The binder, an antibody Fv, covers a surface of β-strands and adjoining loops on ferrous iron transport protein A from Caudoviricetes. All structures and effects on binding described here come from computer prediction, not experiment.

Target: MTMEPSELRQSDVGRALEIATKVKSKPIRGTILELLPPKGGVVRVLLRQGFGNRWHTLTSVDSVELPAN

Starting design: VH: QVQLVQSGAEVKKPGASVKVSCRASGYTLALDSTSWVRQAPGQGLEWMGWILPLLNIKDYSQKLQGRVTMTTDTSTNTVYMELRTLQSDDTAVYYCARLLPVRGSTDYYYETLVWGQGTTVTVSS VL: DVVMTQSPLSLPVTLGQPASISCRSSQSLVDDDGNTWLNWFQQGPGQSPRRLIYKLSNRASGVPDRFSGSGSGTDFTLKISRVEAEDVGVYYCMQDADDPATFGGGTKVEIK

Co-folded model of the target and the binder:
Amino acid sequence: MTMEPSELRQSDVGRALEIATKVKSKPIRGTILELLPPKGGVVRVLLRQGFGNRWHTLTSVDSVELPAN
Amino acid sequence: QVQLVQSGAEVKKPGASVKVSCRASGYTLALDSTSWVRQAPGQGLEWMGWILPLLNIKDYSQKLQGRVTMTTDTSTNTVYMELRTLQSDDTAVYYCARLLPVRGSTDYYYETLVWGQGTTVTVSS
Amino acid sequence: DVVMTQSPLSLPVTLGQPASISCRSSQSLVDDDGNTWLNWFQQGPGQSPRRLIYKLSNRASGVPDRFSGSGSGTDFTLKISRVEAEDVGVYYCMQDADDPATFGGGTKVEIK
């Protein structure tokens, strides 16, 4: 179920997050490690992807999903 | 200077389990995670999964789901990988690996990757 | 899963000469920000792997500048400008653009 980044909550830390891309490729997927409070319509989330952690900066134009286990 | 020290070589029979340890020294466990990778003889590397010790968050490769468990002991800076129901094609060198933060930053897209020395697991009847 | 295909399987090289290793992915490794999540690892005989290149073309700390990475969204090349004896070993490409991370089959570099 797609949602806006501002709907993410601290209780979502540890869950998989999928970030929709602008093309029909697979979405970006990672595990939420940290979620900063929204500021100015911007949501920052730290994802574990592969061998690294990556910060993602998400706005209202982005679409995300918390897939079922 | 950071080092990852793994437990010693194991010889197992099919159906048994193996538990490999990976102890960090020179560095306290942090939010960053430990990955496990294996390499069968004469073959390439295969990612197995990862665990974040502080939060006990983990993800396993789908191929190994149900047979692998990763755990932590933060008091000894040690991560464990247990693989159950061993078969001959589980014969491999098993490596732990950690990303290290670049000094003074947690936001970089690259970090120094440190590997353990490897643990040889041989599964034969 | 993203399939990573390396060529050649074996690469005999002459000291002091350039060498080139190819890698292809079954999907684009480029994200929405334009980063290409392709890594190169080197594994010397009897040694643990070490990362050489991350995000397509960035050398990891301590990696000599004779190593360079390049490519497109699905076709990638690792170049060694002047091969040295210490460069022998197996080289792997690896993608961490999509879960799970996956490796190529490896290219063995040896002095002929």

Numbering is sequential along each chain, and binder residues are labelled heavy or light. Each step mutates the template, the best design so far.

## Step 1: heavy 50, light 37

Heavy p.Trp50Tyr (CDR-H2) and light p.Trp37Asp (CDR-L1) replace tryptophans whose contacts are unknown, because the starting design cannot be placed reliably. Predicted binding is essentially unchanged. Placement remains uncertain, and neither mutation is kept.

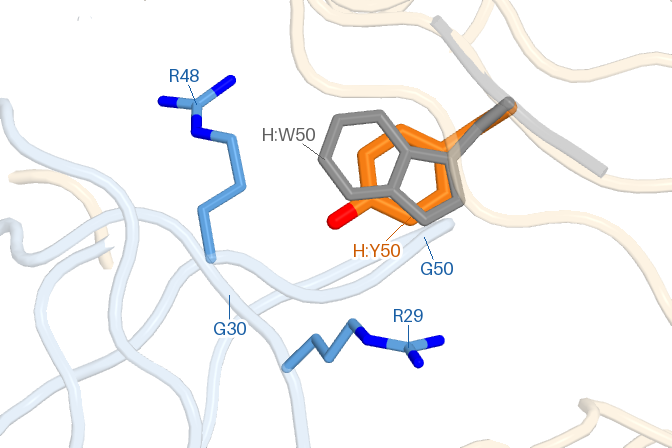
Heavy p.Trp50Tyr near target Arg29, Arg48 and Gly50, with the old binder overlaid on the new pose (old side chain gray, new orange, target blue). Only one of the repeated predictions is pictured each time, with dashes for its possible hydrogen bonds; the text follows the consensus of the predictions, so the two can differ.

## Step 2: heavy 55 and 106

Heavy p.Leu55Arg (CDR-H2) and heavy p.Thr106Tyr (CDR-H3) also alter residues without assignable contacts. The variant ranks about level with the template. No dependable pose emerges, so the template stays.

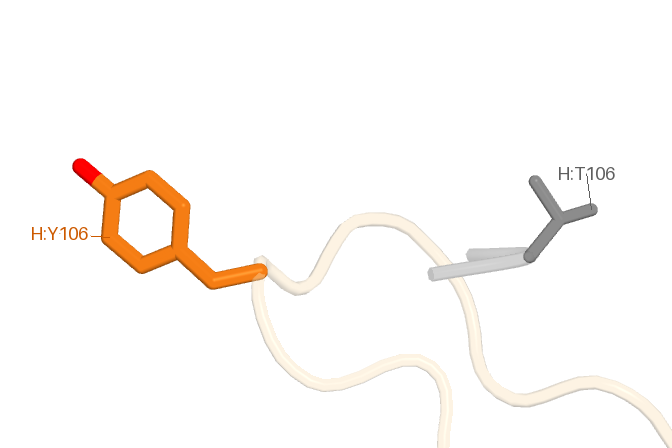
Heavy p.Thr106Tyr, with the old binder overlaid on the new pose and no target residue close enough to draw.

## Step 3: light 96 and 99

Light p.Asp96Pro and light p.Asp99Glu change CDR-L3 aspartates with no known partners. Computed binding goes down. The pose is still too uncertain to explain why, and both are dropped.

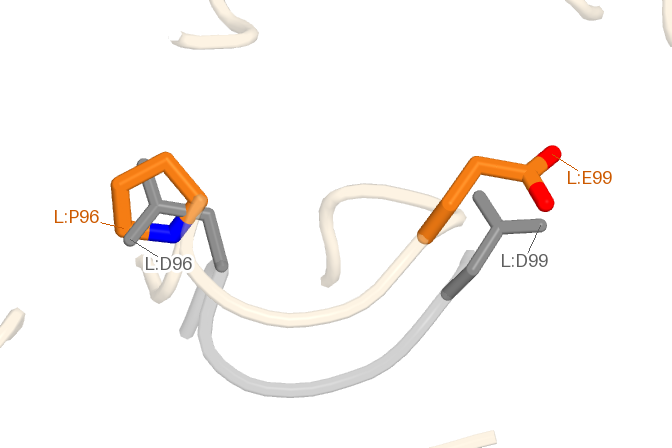
Light p.Asp96Pro and p.Asp99Glu, with the old binder overlaid on the new pose and no target residue within drawing range.

## Step 4: heavy 52 and 55

Heavy p.Leu52Tyr and heavy p.Leu55Arg replace CDR-H2 leucines whose contacts are undefined. Predicted binding is greatly improved, and this becomes the template. Heavy Tyr52 rests against target Leu33 and hydrogen-bonds to target Glu34, while heavy Arg55 forms a salt bridge with that glutamate. Together they probably anchor the loop; the arginine brought no gain in step 2, without this tyrosine.

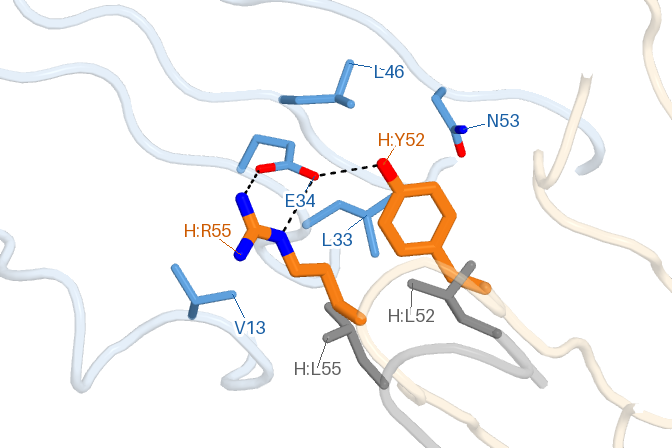
Heavy p.Leu52Tyr and p.Leu55Arg with target Val13, Leu33 and Glu34.

## Step 5: heavy 101, light 37

Heavy p.Pro101Val changes a CDR-H3 residue with no stable target contact, and light p.Trp37Tyr replaces a ring lying against target Arg54. The modelled interaction gets stronger, and both are carried forward. The valine remains uninvolved and the tyrosine still meets target Arg54. Light Asp31 and Asp32 gain hydrogen bonds to target Gln49 and His56 respectively, although light Asp98 loses its salt bridge to target Arg29. CDR-L1 may be better seated, through either mutation.

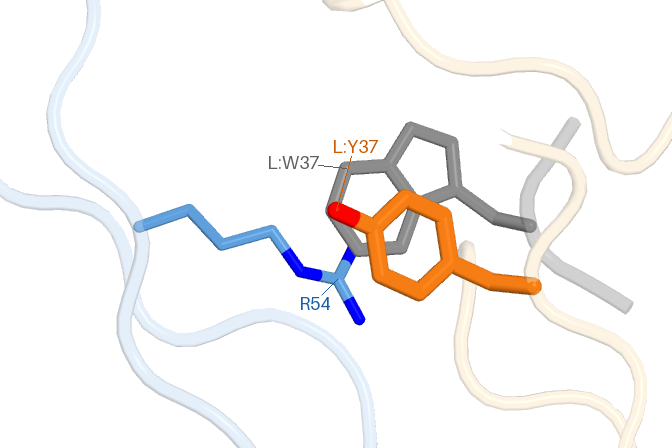
Light p.Trp37Tyr beside target Arg54.

## Step 6: heavy 110, light 98

Heavy p.Tyr110Ala removes a CDR-H3 ring that makes no lasting contact, while light p.Asp98Phe replaces a residue grazing target Arg29 and Gly50. The pair is predicted to impair binding and is discarded. The phenylalanine reaches target Lys26, but the pose shifts. Lost light-chain hydrogen bonds to target Gln49, Arg54 and His56 may account for the decline.

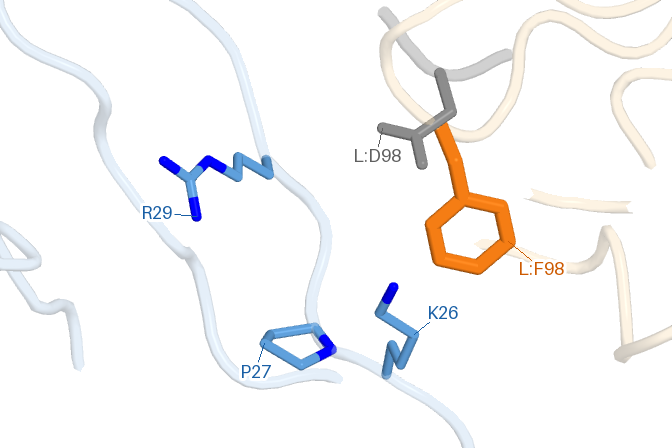
Light p.Asp98Phe with target Lys26, Pro27 and Arg29.

## Step 7: heavy 113, light 99

Heavy p.Leu113Met alters a CDR-H3 contact with target Phe51, and light p.Asp99His replaces a residue at the fringe of target Thr31, Arg48 and Gly50. Computed binding goes down sharply, so the template stands. The methionine still meets target Phe51, and the histidine makes a backbone hydrogen bond to target Arg29. Heavy Ser33 loses its bond to target Asn53, but the contacts hardly explain so large a fall.

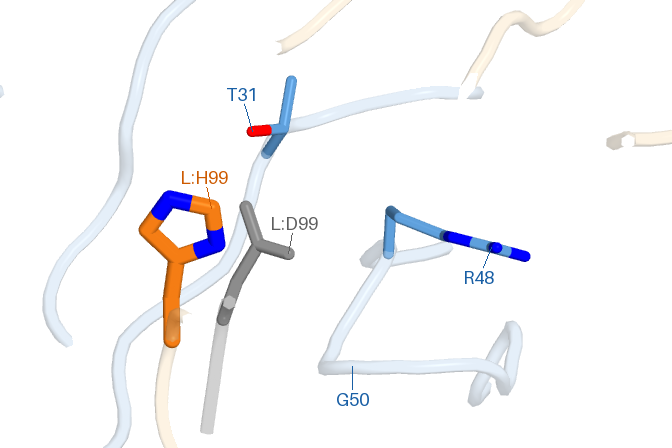
Light p.Asp99His near target Thr31, Arg48 and Gly50.

## Step 8: light 37 and 96

Light p.Tyr37Asp removes the ring against target Arg54. Light p.Asp96Tyr replaces a residue that touches target Gly50 and holds Arg54 through a salt bridge and a backbone hydrogen bond. The variant ranks far lower and is dropped. Light Asp37 now pairs with target Arg54, but light Tyr96 retains only the glycine contact, and light Lys55 sits near the like-charged arginine. The relocated salt bridge apparently cannot replace the original arrangement.

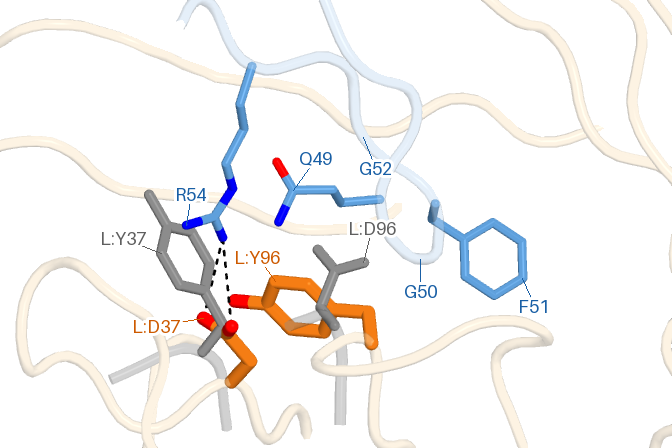
Light p.Asp96Tyr and p.Tyr37Asp with target Gly50, Phe51 and Arg54.

## Step 9: heavy 55 and 110

Heavy p.Arg55Leu removes the salt bridge to target Glu34, and heavy p.Tyr110Asp changes a residue with no persistent contact. Predicted binding is greatly reduced, and neither is kept. The leucine settles against target Val13 and Leu33, the pose moves, and heavy Tyr52 also lets go of the glutamate. Losing that anchor is a likely cause, though the aspartate, which finds no partner, may contribute.

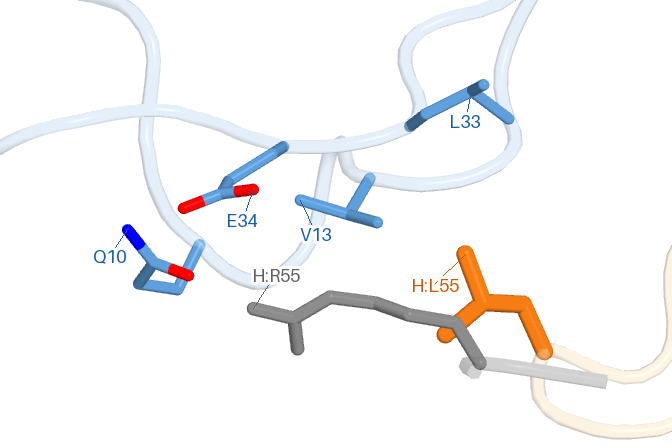
Heavy p.Arg55Leu with target Val13, Leu33 and Glu34.

## Step 10: heavy 110, light 37

Heavy p.Tyr110Asp, again away from stable contacts, accompanies light p.Tyr37Phe, which strips the hydroxyl from the ring beside target Arg54. The modelled interaction gets weaker, leaving the template in place. The phenylalanine preserves that contact, but hydrogen bonds to target Gln49 and Asn53 disappear elsewhere. Either the hydroxyl or heavy Tyr110 may support the loops indirectly.

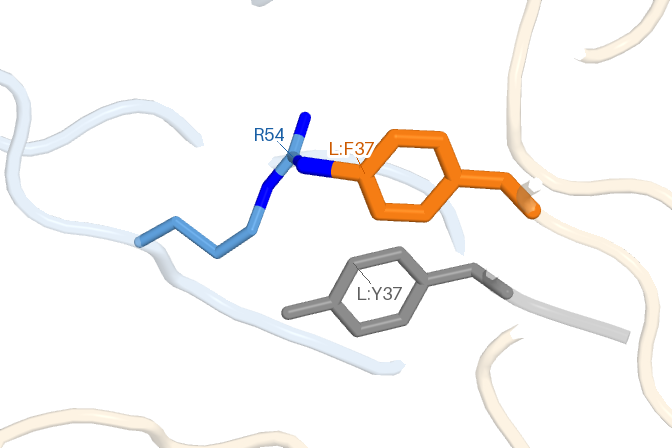
Light p.Tyr37Phe next to target Arg54.

## Step 11: heavy 55, light 37

Heavy p.Arg55Tyr replaces the cation paired with target Glu34, and light p.Tyr37Asp replaces the ring on target Arg54. Together they are predicted to impair binding severely and are rejected. The new tyrosine touches the glutamate without balancing its charge. The aspartate bridges to target Arg54, but light-chain hydrogen bonds to that residue and target Gln49 are lost. Both changes plausibly contribute.

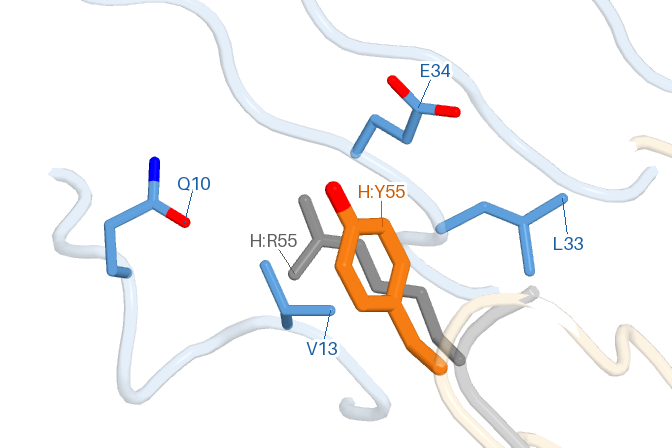
Heavy p.Arg55Tyr with target Val13, Leu33 and Glu34.

## Step 12: heavy 33 and 99

Heavy p.Ser33Ile (CDR-H1) replaces a serine hydrogen-bonded to target Arg48 and Asn53, and heavy p.Leu99Thr (CDR-H3) replaces a leucine against target Phe51. Computed binding goes up, giving a new template. The isoleucine lies against target Leu33 and Arg48, and the threonine hydrogen-bonds to the target Phe51 backbone. Heavy Leu100 and Val102 gain backbone hydrogen bonds to target Asn53 and Trp55 respectively. The pair probably adds nonpolar burial while letting CDR-H3 align with the target strand.

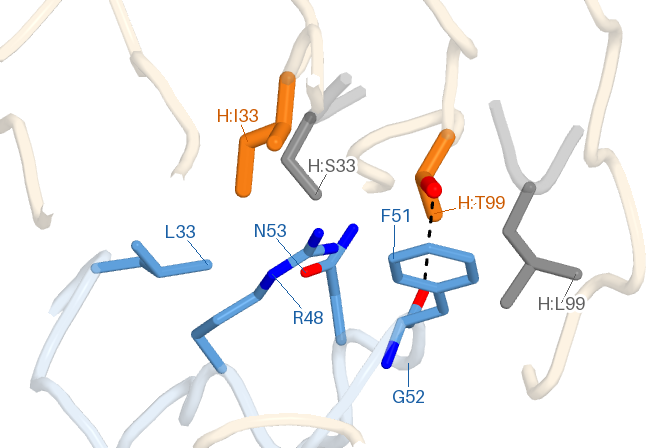
Heavy p.Ser33Ile and p.Leu99Thr with target Leu33, Arg48, Phe51 and Asn53.

## Step 13: heavy 54, light 33

Heavy p.Leu54Lys changes a residue just brushing target Glu34, and light p.Asp33Lys changes one without a regular partner. The variant ranks lower and is set aside. Heavy Lys54 forms a salt bridge with the glutamate, but heavy Arg103 loses contact with it. Light Lys33 skims target His56 and Thr57, while light Asp31 releases target Gln49 and Arg54. Added positive charge may disturb existing pairings.

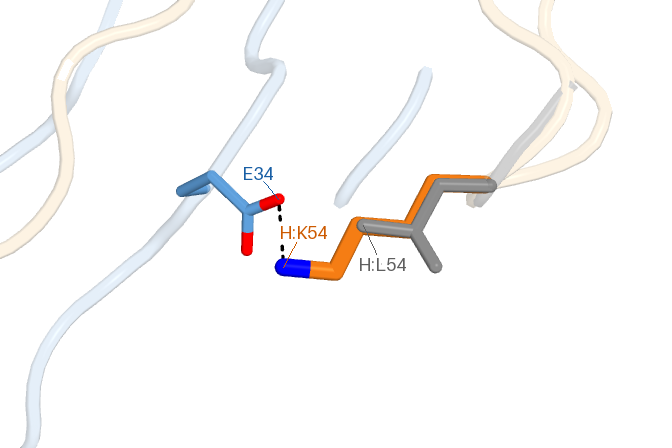
Heavy p.Leu54Lys beside target Glu34.

## Step 14: heavy 106, light 31

Heavy p.Thr106Tyr enlarges a residue in marginal contact with target Arg44 and Trp55. Light p.Asp31Tyr removes a hydrogen bond to target Gln49 and a salt bridge to target Arg54. Predicted binding is reduced, and the template is retained. Heavy Tyr106 leans on target Trp55 and light Tyr31 on target Ile28, which seemingly fails to offset the lost polar bonds.

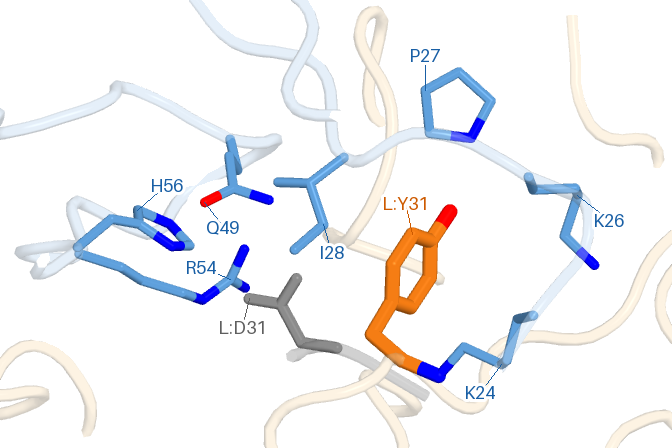
Light p.Asp31Tyr with target Ile28, Gln49, Arg54 and His56.

## Step 15: light 37 and 99

Light p.Tyr37Glu replaces the ring on target Arg54, and light p.Asp99Glu lengthens a residue loosely touching target Arg29, Thr31, Arg48 and Gly50. The modelled interaction gets much weaker, and both are discarded. Light Glu37 makes a salt bridge with target Arg54 and light Glu99 stays peripheral, while hydrogen bonds to target Gln49 and Arg54 vanish. As in steps 8 and 11, an acid seems a poor substitute for the ring.

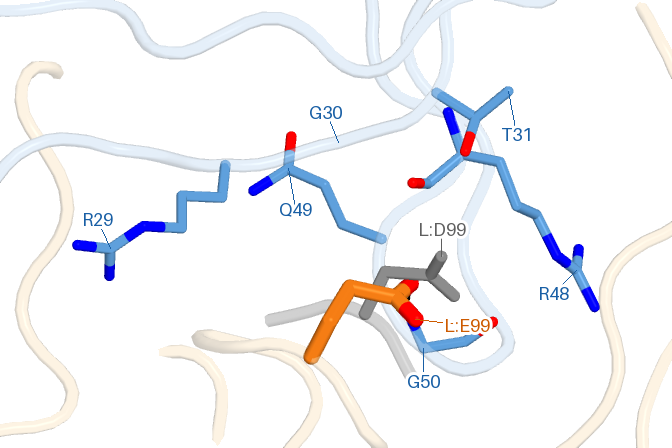
Light p.Asp99Glu near target Arg29, Arg48, Gln49 and Gly50.

## Step 16: heavy 55 and 106

Heavy p.Arg55Leu replaces the arginine touching target Val13 and paired with target Glu34; heavy p.Thr106Ser trims a residue grazing target Arg44 and Trp55. Computed binding goes down steeply, and neither is kept. The leucine contacts target Leu33 and the serine gains a backbone hydrogen bond to target Arg44. Heavy Tyr52 again releases the glutamate, suggesting that its bond depends on the arginine.

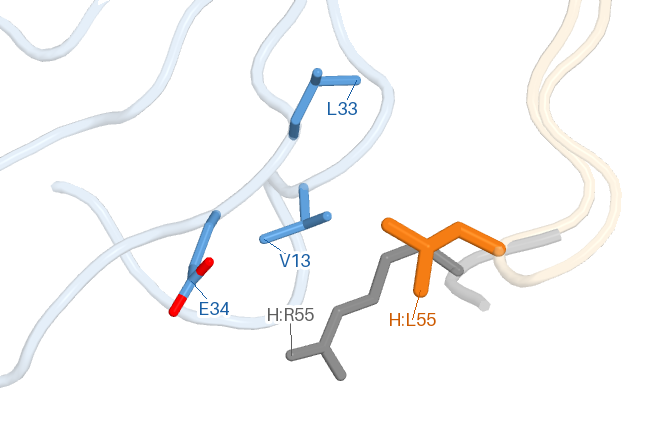
Heavy p.Arg55Leu with target Val13, Leu33 and Glu34.

## The best design

The step 12 design is best overall, ranking far above the start with a confidently predicted interface. It carries heavy p.Ser33Ile, p.Leu52Tyr, p.Leu55Arg, p.Leu99Thr and p.Pro101Val, plus light p.Trp37Tyr.

Final design: VH: QVQLVQSGAEVKKPGASVKVSCRASGYTLALDITSWVRQAPGQGLEWMGWIYPLRNIKDYSQKLQGRVTMTTDTSTNTVYMELRTLQSDDTAVYYCARTLVVRGSTDYYYETLVWGQGTTVTVSS VL: DVVMTQSPLSLPVTLGQPASISCRSSQSLVDDDGNTYLNWFQQGPGQSPRRLIYKLSNRASGVPDRFSGSGSGTDFTLKISRVEAEDVGVYYCMQDADDPATFGGGTKVEIK

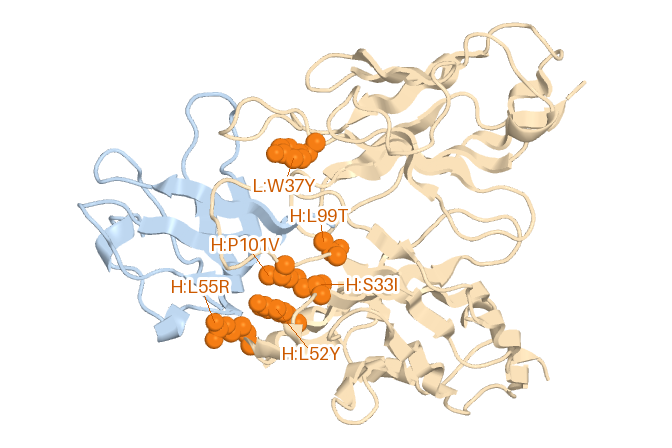
The final complex, with the target pale blue, the binder pale orange and side chains differing from the start as orange spheres.

## What the target wants

Because mutations came in pairs, individual preferences are inferences. At target Glu34, the predictions favor a cation and a hydrogen-bond donor together, heavy Arg55 and Tyr52. Neighboring target Leu33 suits nonpolar cover from heavy Ile33, Trp50 and Ile57.

Target Phe51 sits between the chains, among hydrophobic residues including heavy Val37, Trp47, Leu113 and Trp115 and light Met94 and Phe103. A small polar residue at heavy 99 can bond to its backbone, with CDR-H3 following the target strand beyond.

Around target Arg54, Gln49 and Arg29, the predictions favor tyrosine at light 37 and aspartates at light 31, 96 and 98. They disfavor uncharged replacements at heavy 55, acids at light 37, aromatic rings in place of those aspartates, and possibly the added lysines or loss of heavy Tyr110. A new salt bridge does not improve predicted binding in these variants when established hydrogen bonds give way.